Researcher: The target is a PilZ domain-containing protein from Nitrospirota: MNRHASTVRGSERSDEVTENERRGRRVDLSCRVFFFGKDDFEGEAVLVDVSTGGCQISTSETIAVGALLKLSIFLPDHKWPMRVDEVIVRWAQDGRYGIEFTSIRLAQRERLRALVMKGKG

The starting binder is a nanobody: DVQLVESGGGLVQAGGSLRLSCAASGFTFNVVEMYWGRQAPGKGREWVSFIFRKGTSSAYASSVKGRFTISRDNAKNTLYLQMNNLKPEDTALYYCAKTGPLEDYDRESWGQGTQVTVSS

Structure prediction before any mutation:
């Protein structure tokens, strides 16, 4: 199982930059997320963080680990939502869900890359 | 062919109301979430509203929340936008869109648009 998520380094006392920080940089955003699954399952969540490979969302909806979803994420970098064609739910805890993007178009990944770089400012 | 045809625009005084319609064809309407967007002269398109596939929930840009209401009639393949308490800054070409095939950017299939002009 491939996890993309990593925490932002909490301390700047070290000069180290880990592979996870370069590859899986995350930003803390409070943006709206809409998800769509099988059998008319759909709902709303709040984005907790996002990286180029995945995100965490918070919702009162119950979502099964292993569920395949489509996401529409309303990010501040553009006036239109970012669509992720397929994601998989990797973990669930206390109303938070870890999401891996399994099908995302190149333009949307580049959009995320740019956002993640700016969010470190 | 996917087609989205907007109607219901016009000239209206500030404080007035309009109801826009979007007739959809060429795809299965009830399995697609739908959007309204708008474009003012010299500006890019911006999101206005969004509605779930079954019409059970919706979302709005902050600039229109409380004034605009999105709805859909899946039996008629039609999307609606009720616009109340219109302001001059709502003047724009209004488009409906679906979450359909994607190009290089996060573009969606769009209609030709219907002009809304709000005079003060």
């Amino acid at each position: 199982m491939n996890r993309h998520a990593s925490t932002v380094r909490g301390s700047e006392r070290s000069d180290e930059v880990t592979e996870n920080e370069r590859r899986g940089r995350r930003v803390d955003l409070s943006c709206r997320v809409f998800f769509f699954g099988k059998d008319d399952f759909e709902g709303e969540a709040v984005l907790v963080d996002v990286s180029t490979g995945g995100c965490q969302i918070s919702t009162s909806e119950t979502i099964a680990v292993g569920a395949l979803l489509k996401l529409s994420i309303f990010l501040p970098d553009h006036k239109w939502p970012m669509r992720v064609d397929e994601v998989i739910v990797r973990w669930a805890q206390d109303g938070r869900y870890g999401i891996e993007f399994t099908s995302i178009r190149l333009a949307q990944r580049e959009r995320l890359r740019a956002l993640v770089m700016k969010g470190k400012g | 062919d996917v087609q989205l045809v907007e109607s219901g625009g016009g000239l209206v005084q500030a404080g007035g109301s309009l109801r826009l319609s979007c007739a959809a064809s060429g795809f299965t309407f009830n399995v697609v979430e739908m959007y309204w967007g708008r474009q003012a002269p010299g500006k890019g398109r911006e999101w206005v509203s969004f509605i779930f596939r079954k019409g059970t929930s919706s979302a709005y840009a902050s600039s229109v929340k409380g004034r605009f209401t999105i709805s859909r009639d899946n039996a008629k393949n039609t999307l609606y936008l009720q616009m109340n308490n219109l302001k001059p800054e709502d003047t724009a070409l209004y488009y409906c869109a679906k979450t359909g095939p994607l190009e290089d950017y996060d573009r969606e299939s769009w209609g030709q648009g219907t002009q809304v002009t709000v005079s003060s």

Where do they meet?

Modeller: Mostly on the target's strands, where Phe34, Phe36 and Phe74 form an aromatic patch flanked by Glu42, Lys70 and Arg83, with Trp80 and Pro81 in a nearby loop. The nanobody uses its three CDR loops and part of its framework. Numbering is sequential along each chain, without an antibody scheme. All structures and changes in binding here are computed, not measured.

Researcher: What does K54R do in the binder's CDR2?

Modeller: It is predicted to be neutral and is not kept. Arginine retains lysine's charge and its contact with target Asp40. Its backbone gains a hydrogen bond to target Glu42, and binder Asp104 pairs with target Arg105, but binder Trp47 loses its backbone hydrogen bond to target Lys79. These changes may cancel.

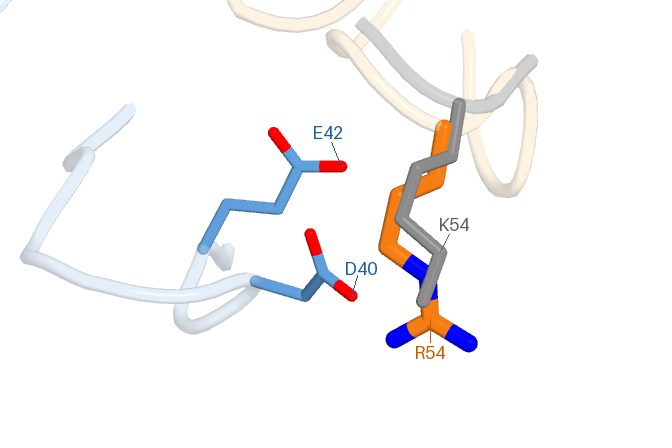
K54R beside target Asp40 and Glu42, with the old side chain gray, the new one orange and target residues blue. The close-ups each come from a single predicted structure, whose polar contacts are dashed; some don't hold up in repeat predictions, and the text doesn't count them.

Researcher: And F50K in CDR2 with D106E in CDR3?

Modeller: That is a large predicted loss, with no reliable placement of the binder. Its Phe50 lies against target Phe34 and Phe36, whereas Asp106 has no steady partner. Burying a charge among those rings is the likely problem, though neither substitution is isolated.

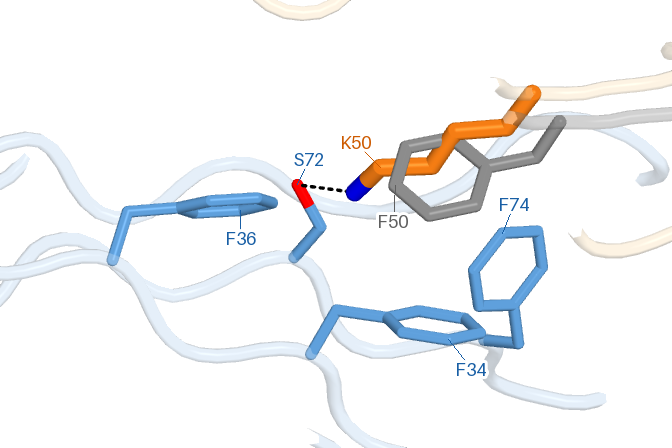
F50K with target Phe34, Phe36, Ser72 and Phe74.

Researcher: What about L102Q in CDR3?

Modeller: It is about level by the score, so the starting design remains the reference. Leucine only grazes target Arg105, and glutamine only grazes target Arg83, so little seems to be gained or given up.

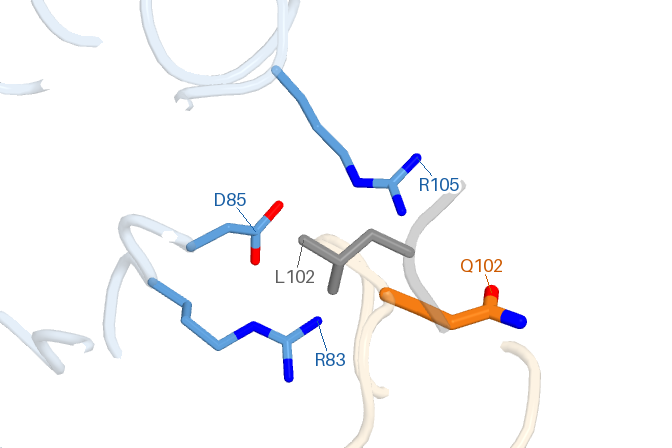
L102Q with target Arg83, Asp85 and Arg105.

Researcher: How does E33I in CDR1 fare with T99K in CDR3?

Modeller: The design is a far poorer predicted binder, and its pose is uncertain. In the reference, binder Glu33 rests on target Phe36 and forms a salt bridge with Lys70, while binder Thr99 contacts target Arg83. Removing an acid and adding a base near these positive residues plausibly causes repulsion.

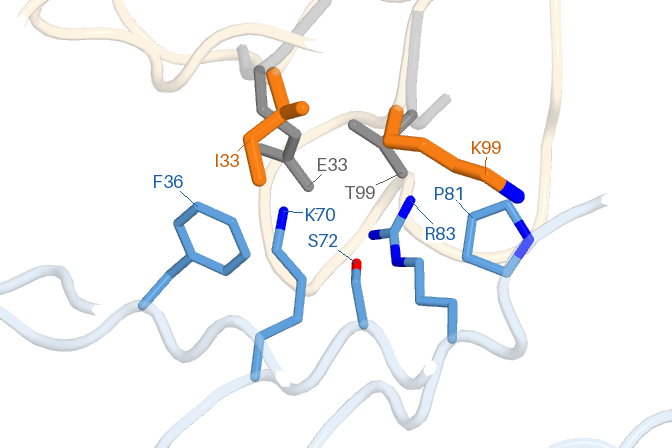
E33I and T99K laid onto the earlier pose, with target Phe36, Lys70 and Arg83.

Researcher: What happens with Y35K in CDR1?

Modeller: It is computed to be strongly unfavorable, and no dependable pose emerges. Binder Tyr35 hydrogen-bonds to target Ser72 and fits against Trp80 and Pro81. A flexible, charged lysine probably cannot replace the ring against that nonpolar loop surface.

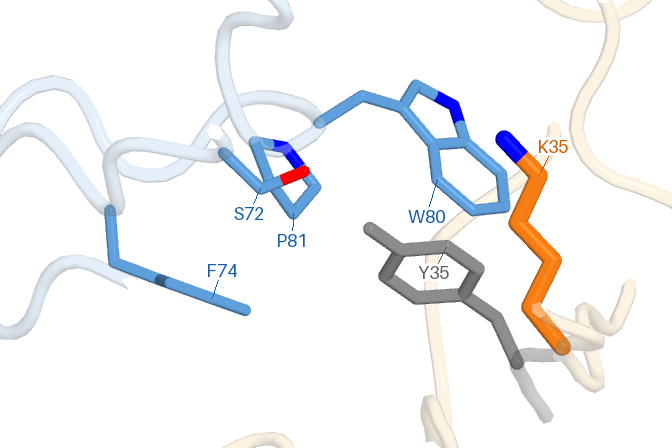
Y35K with target Ser72, Phe74, Trp80 and Pro81.

Researcher: And E33D with D106Y?

Modeller: The pair is far inferior by the score, again without a trustworthy pose. Aspartate keeps binder Glu33's charge but may be too short to reach target Lys70. Alternatively, tyrosine may disturb CDR3, where Asp106 has no steady target contact. The two effects cannot be separated.

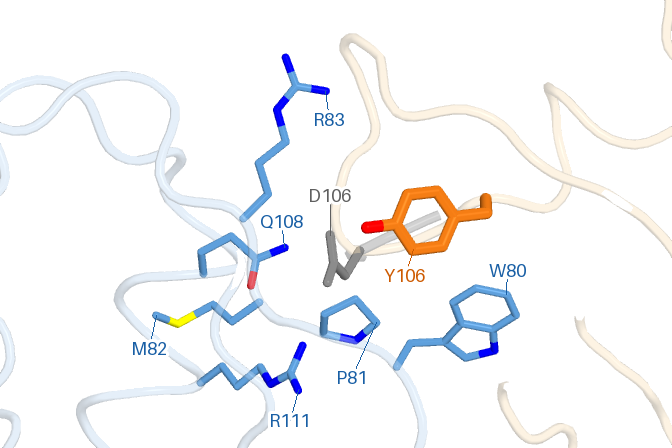
D106Y laid onto the earlier pose, with target Trp80, Pro81, Arg83 and Gln108.

Researcher: What do P101F and L102F do in CDR3?

Modeller: They give a predicted gain, and this design becomes the reference. The original proline and leucine only brush target Arg105. Now binder Phe101 lies against target Arg83, Arg105 and Gln108, and binder Phe102 against target Trp80. Aromatic rings suit both tryptophan and the flat end of arginine, so added packing probably helps, with the credit belonging to the pair.

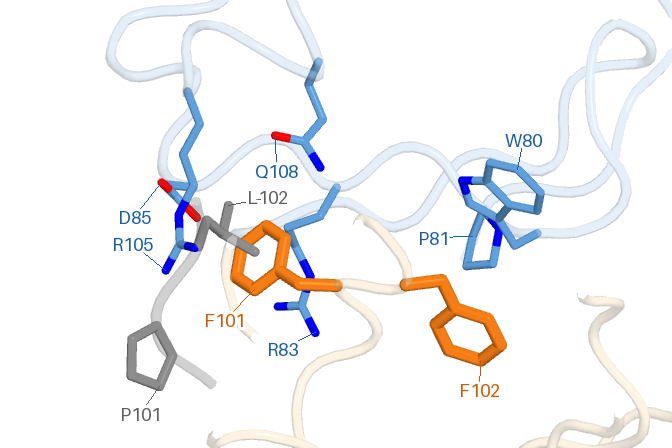
P101F and L102F, with the old binder laid onto the new pose, near target Trp80, Arg83, Arg105 and Gln108.

Researcher: From that reference, what about F50Y?

Modeller: It is predicted to be strongly deleterious. The ring still meets target Phe34 and Phe36, but binder Arg53 loses contact with Phe36, and binder Lys54 loses a backbone hydrogen bond it makes to target Glu42 in this reference. The added hydroxyl may fit poorly in a nonpolar spot and displace CDR2.

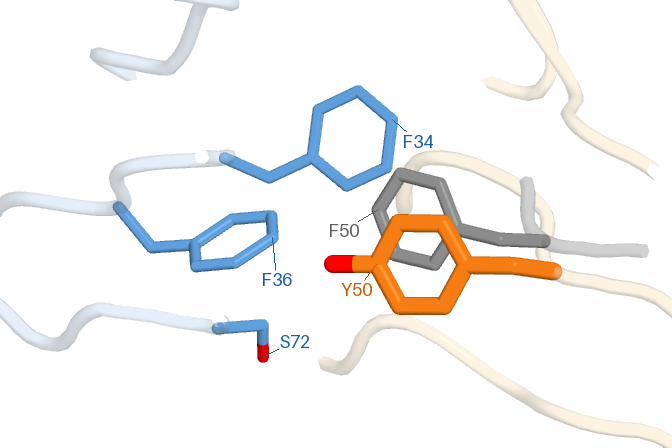
F50Y with target Phe34, Phe36 and Ser72.

Researcher: And S58A in CDR2?

Modeller: Predicted binding is essentially unchanged, and serine stays. Neither residue holds a steady target contact, so the hydroxyl appears to matter little.

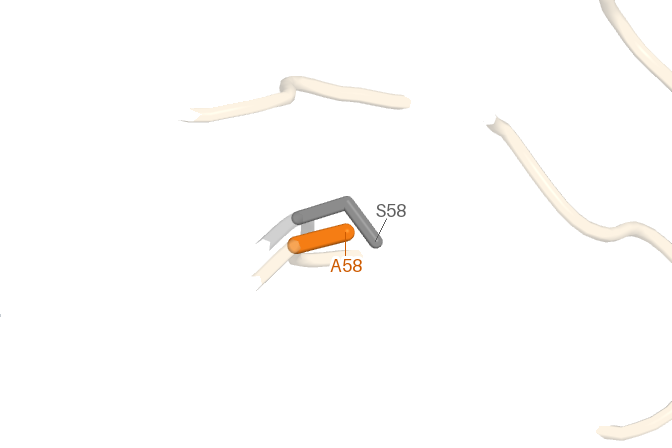
S58A, with no target residue close enough to be drawn.

Researcher: How do E103V and Y105P fare in CDR3?

Modeller: Together they make a poorer predicted binder. Binder Glu103 hydrogen-bonds to target Gln108, whereas valine leans on target Arg83. Proline loses the tyrosine's faint contact with target Arg105, and binder Arg53 comes off target Phe36. The lost contacts or proline's restriction of the backbone could be responsible.

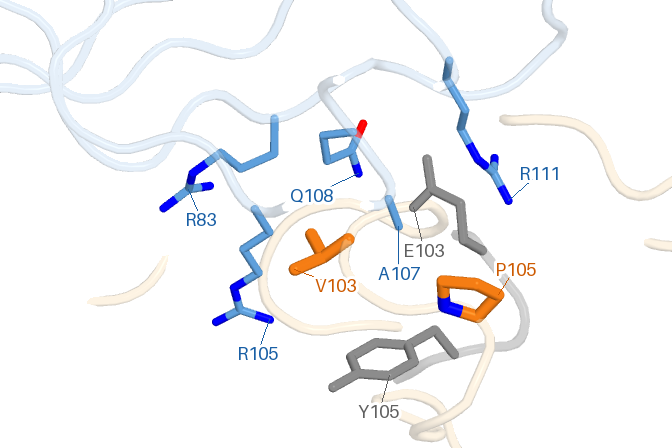
E103V and Y105P, with the old binder laid onto the new pose, near target Arg83, Arg105 and Gln108.

Researcher: What about E33V with T99M?

Modeller: The result is a large predicted loss. Valine still touches target Phe36 but cannot make Glu33's salt bridge, which in this reference goes to target Arg83. Methionine reaches both of those residues, where threonine only skims Arg83. The binder shifts, its Phe50 gaining target Phe74 and its Arg53 losing target Phe36. The extra nonpolar contact apparently fails to compensate.

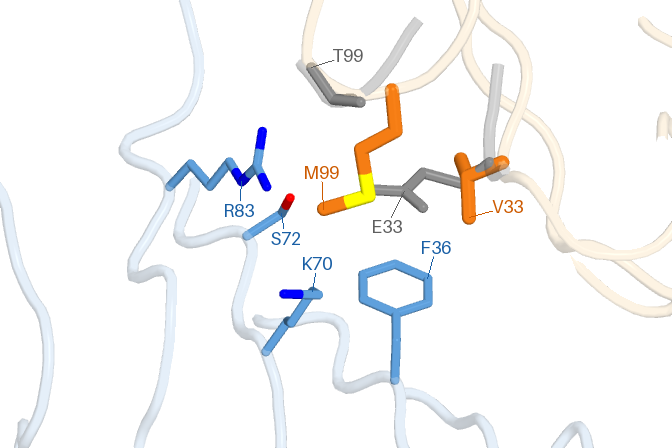
E33V and T99M with target Phe36, Lys70, Ser72 and Arg83.

Researcher: And E33L with T99F?

Modeller: This design is inferior by the score, though less severely. Leucine keeps the contact with target Phe36 and phenylalanine settles against target Arg83, but the salt bridge is gone again. That suggests glutamate matters at binder position 33, although it is never replaced alone.

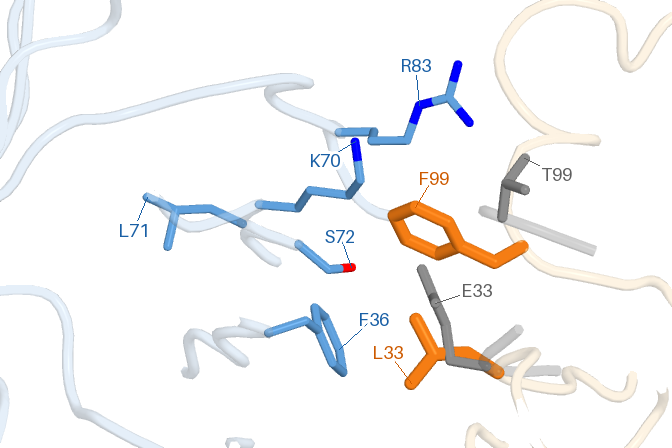
E33L and T99F with target Phe36, Lys70 and Arg83.

Researcher: What do F50G and R53V do in CDR2?

Modeller: They are computed to be highly unfavorable, leaving the pose unresolved. Glycine removes the ring that covers target Phe34 and Phe36. Binder Arg53 hydrogen-bonds to the backbone of target Gly37 and Phe41 and forms a salt bridge with Glu42, which valine's short, nonpolar side chain cannot do. Either loss could be costly.

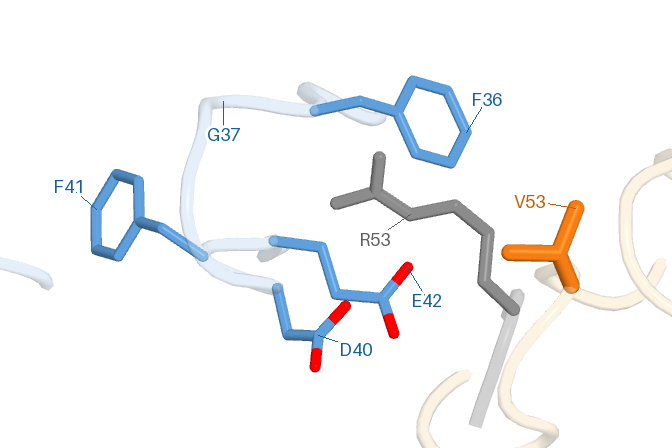
R53V with target Phe36, Gly37, Phe41 and Glu42.

Researcher: And F52T in the same loop?

Modeller: It is a far better predicted binder and becomes the reference. Threonine keeps phenylalanine's contacts with target Phe34, Phe36 and Glu42, gives up Gly43, and adds a hydrogen bond to Glu42. Binder Phe50 now reaches target Phe74, binder Lys54 rests on Glu42, and the backbone of binder Ser58 bonds to target Arg32. The smaller, polar residue may let CDR2 sit more snugly. In exchange, binder Tyr35 loses its hydrogen bond to target Ser72, and binder Glu46 and Trp47 let go of target Lys79.

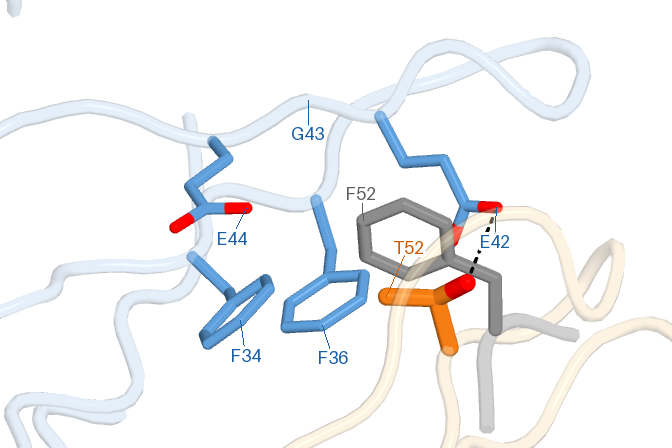
F52T with target Phe34, Phe36, Glu42, Gly43 and Glu44.

Researcher: What does E103V do alone?

Modeller: It is predicted to be neutral and is not carried forward. Here binder Glu103 sits near the like charge of target Asp85, while valine just grazes target Arg105. Any relief may be offset as binder Glu33 loses its salt bridge, now with target Lys70, and binder Thr52 loses packing against target Glu42. This points toward proline in the earlier pairing with Y105P, but the references differ, so doubt remains.

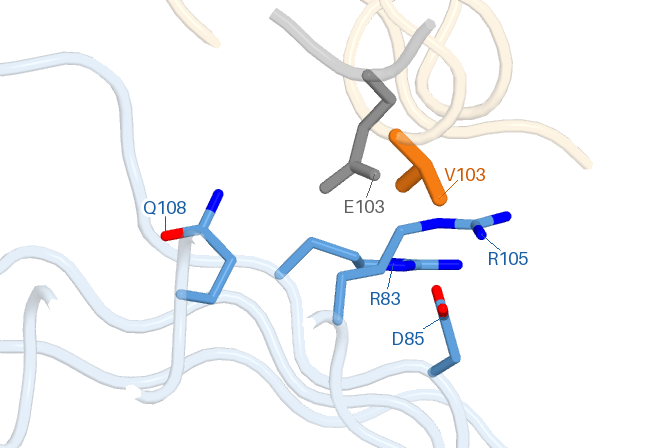
E103V with target Arg83, Asp85, Arg105 and Gln108.

Researcher: Which design is best overall?

Modeller: The one carrying F52T, P101F and L102F, which is far superior to the start by the score and has a confidently predicted interface: DVQLVESGGGLVQAGGSLRLSCAASGFTFNVVEMYWGRQAPGKGREWVSFITRKGTSSAYASSVKGRFTISRDNAKNTLYLQMNNLKPEDTALYYCAKTGFFEDYDRESWGQGTQVTVSS

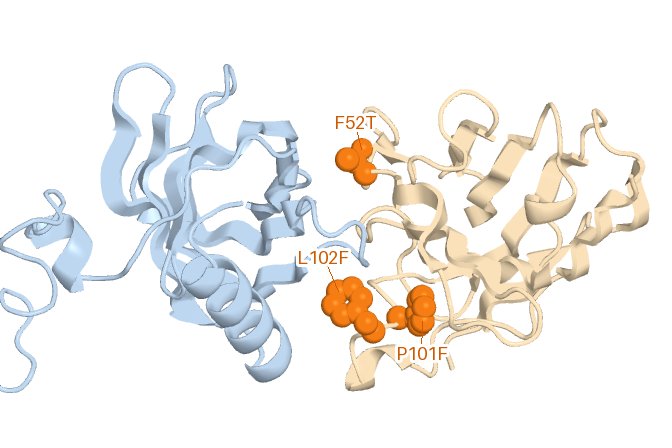
The final complex, with the target pale blue, the binder pale orange and the side chains changed by F52T, P101F and L102F as orange spheres.

Researcher: So what does this target want from a binder?

Modeller: The predictions favor aromatic cover for its nonpolar surface. Binder Phe50 sits on target Phe34, Phe36 and Phe74, and binder Tyr35 and Trp47 on target Trp80 and Pro81. Phenylalanines at binder positions 101 and 102 are favored as a pair, and both end up against Trp80.

Around that core, they favor matched polar side chains: a small hydrogen-bonding threonine at binder position 52 facing target Glu42 and, less certainly, Arg53 reaching the target backbone and Glu33 pairing with target Lys70 or Arg83.

They argue against lysine at binder position 35 and even an added hydroxyl at 50. Paired substitutions also counsel against removing the ring at 50, shortening or neutralizing Glu33, or putting proline at 105. The side chains at binder positions 54, 58 and 103 appear more tolerant, at least of the single substitutions tried.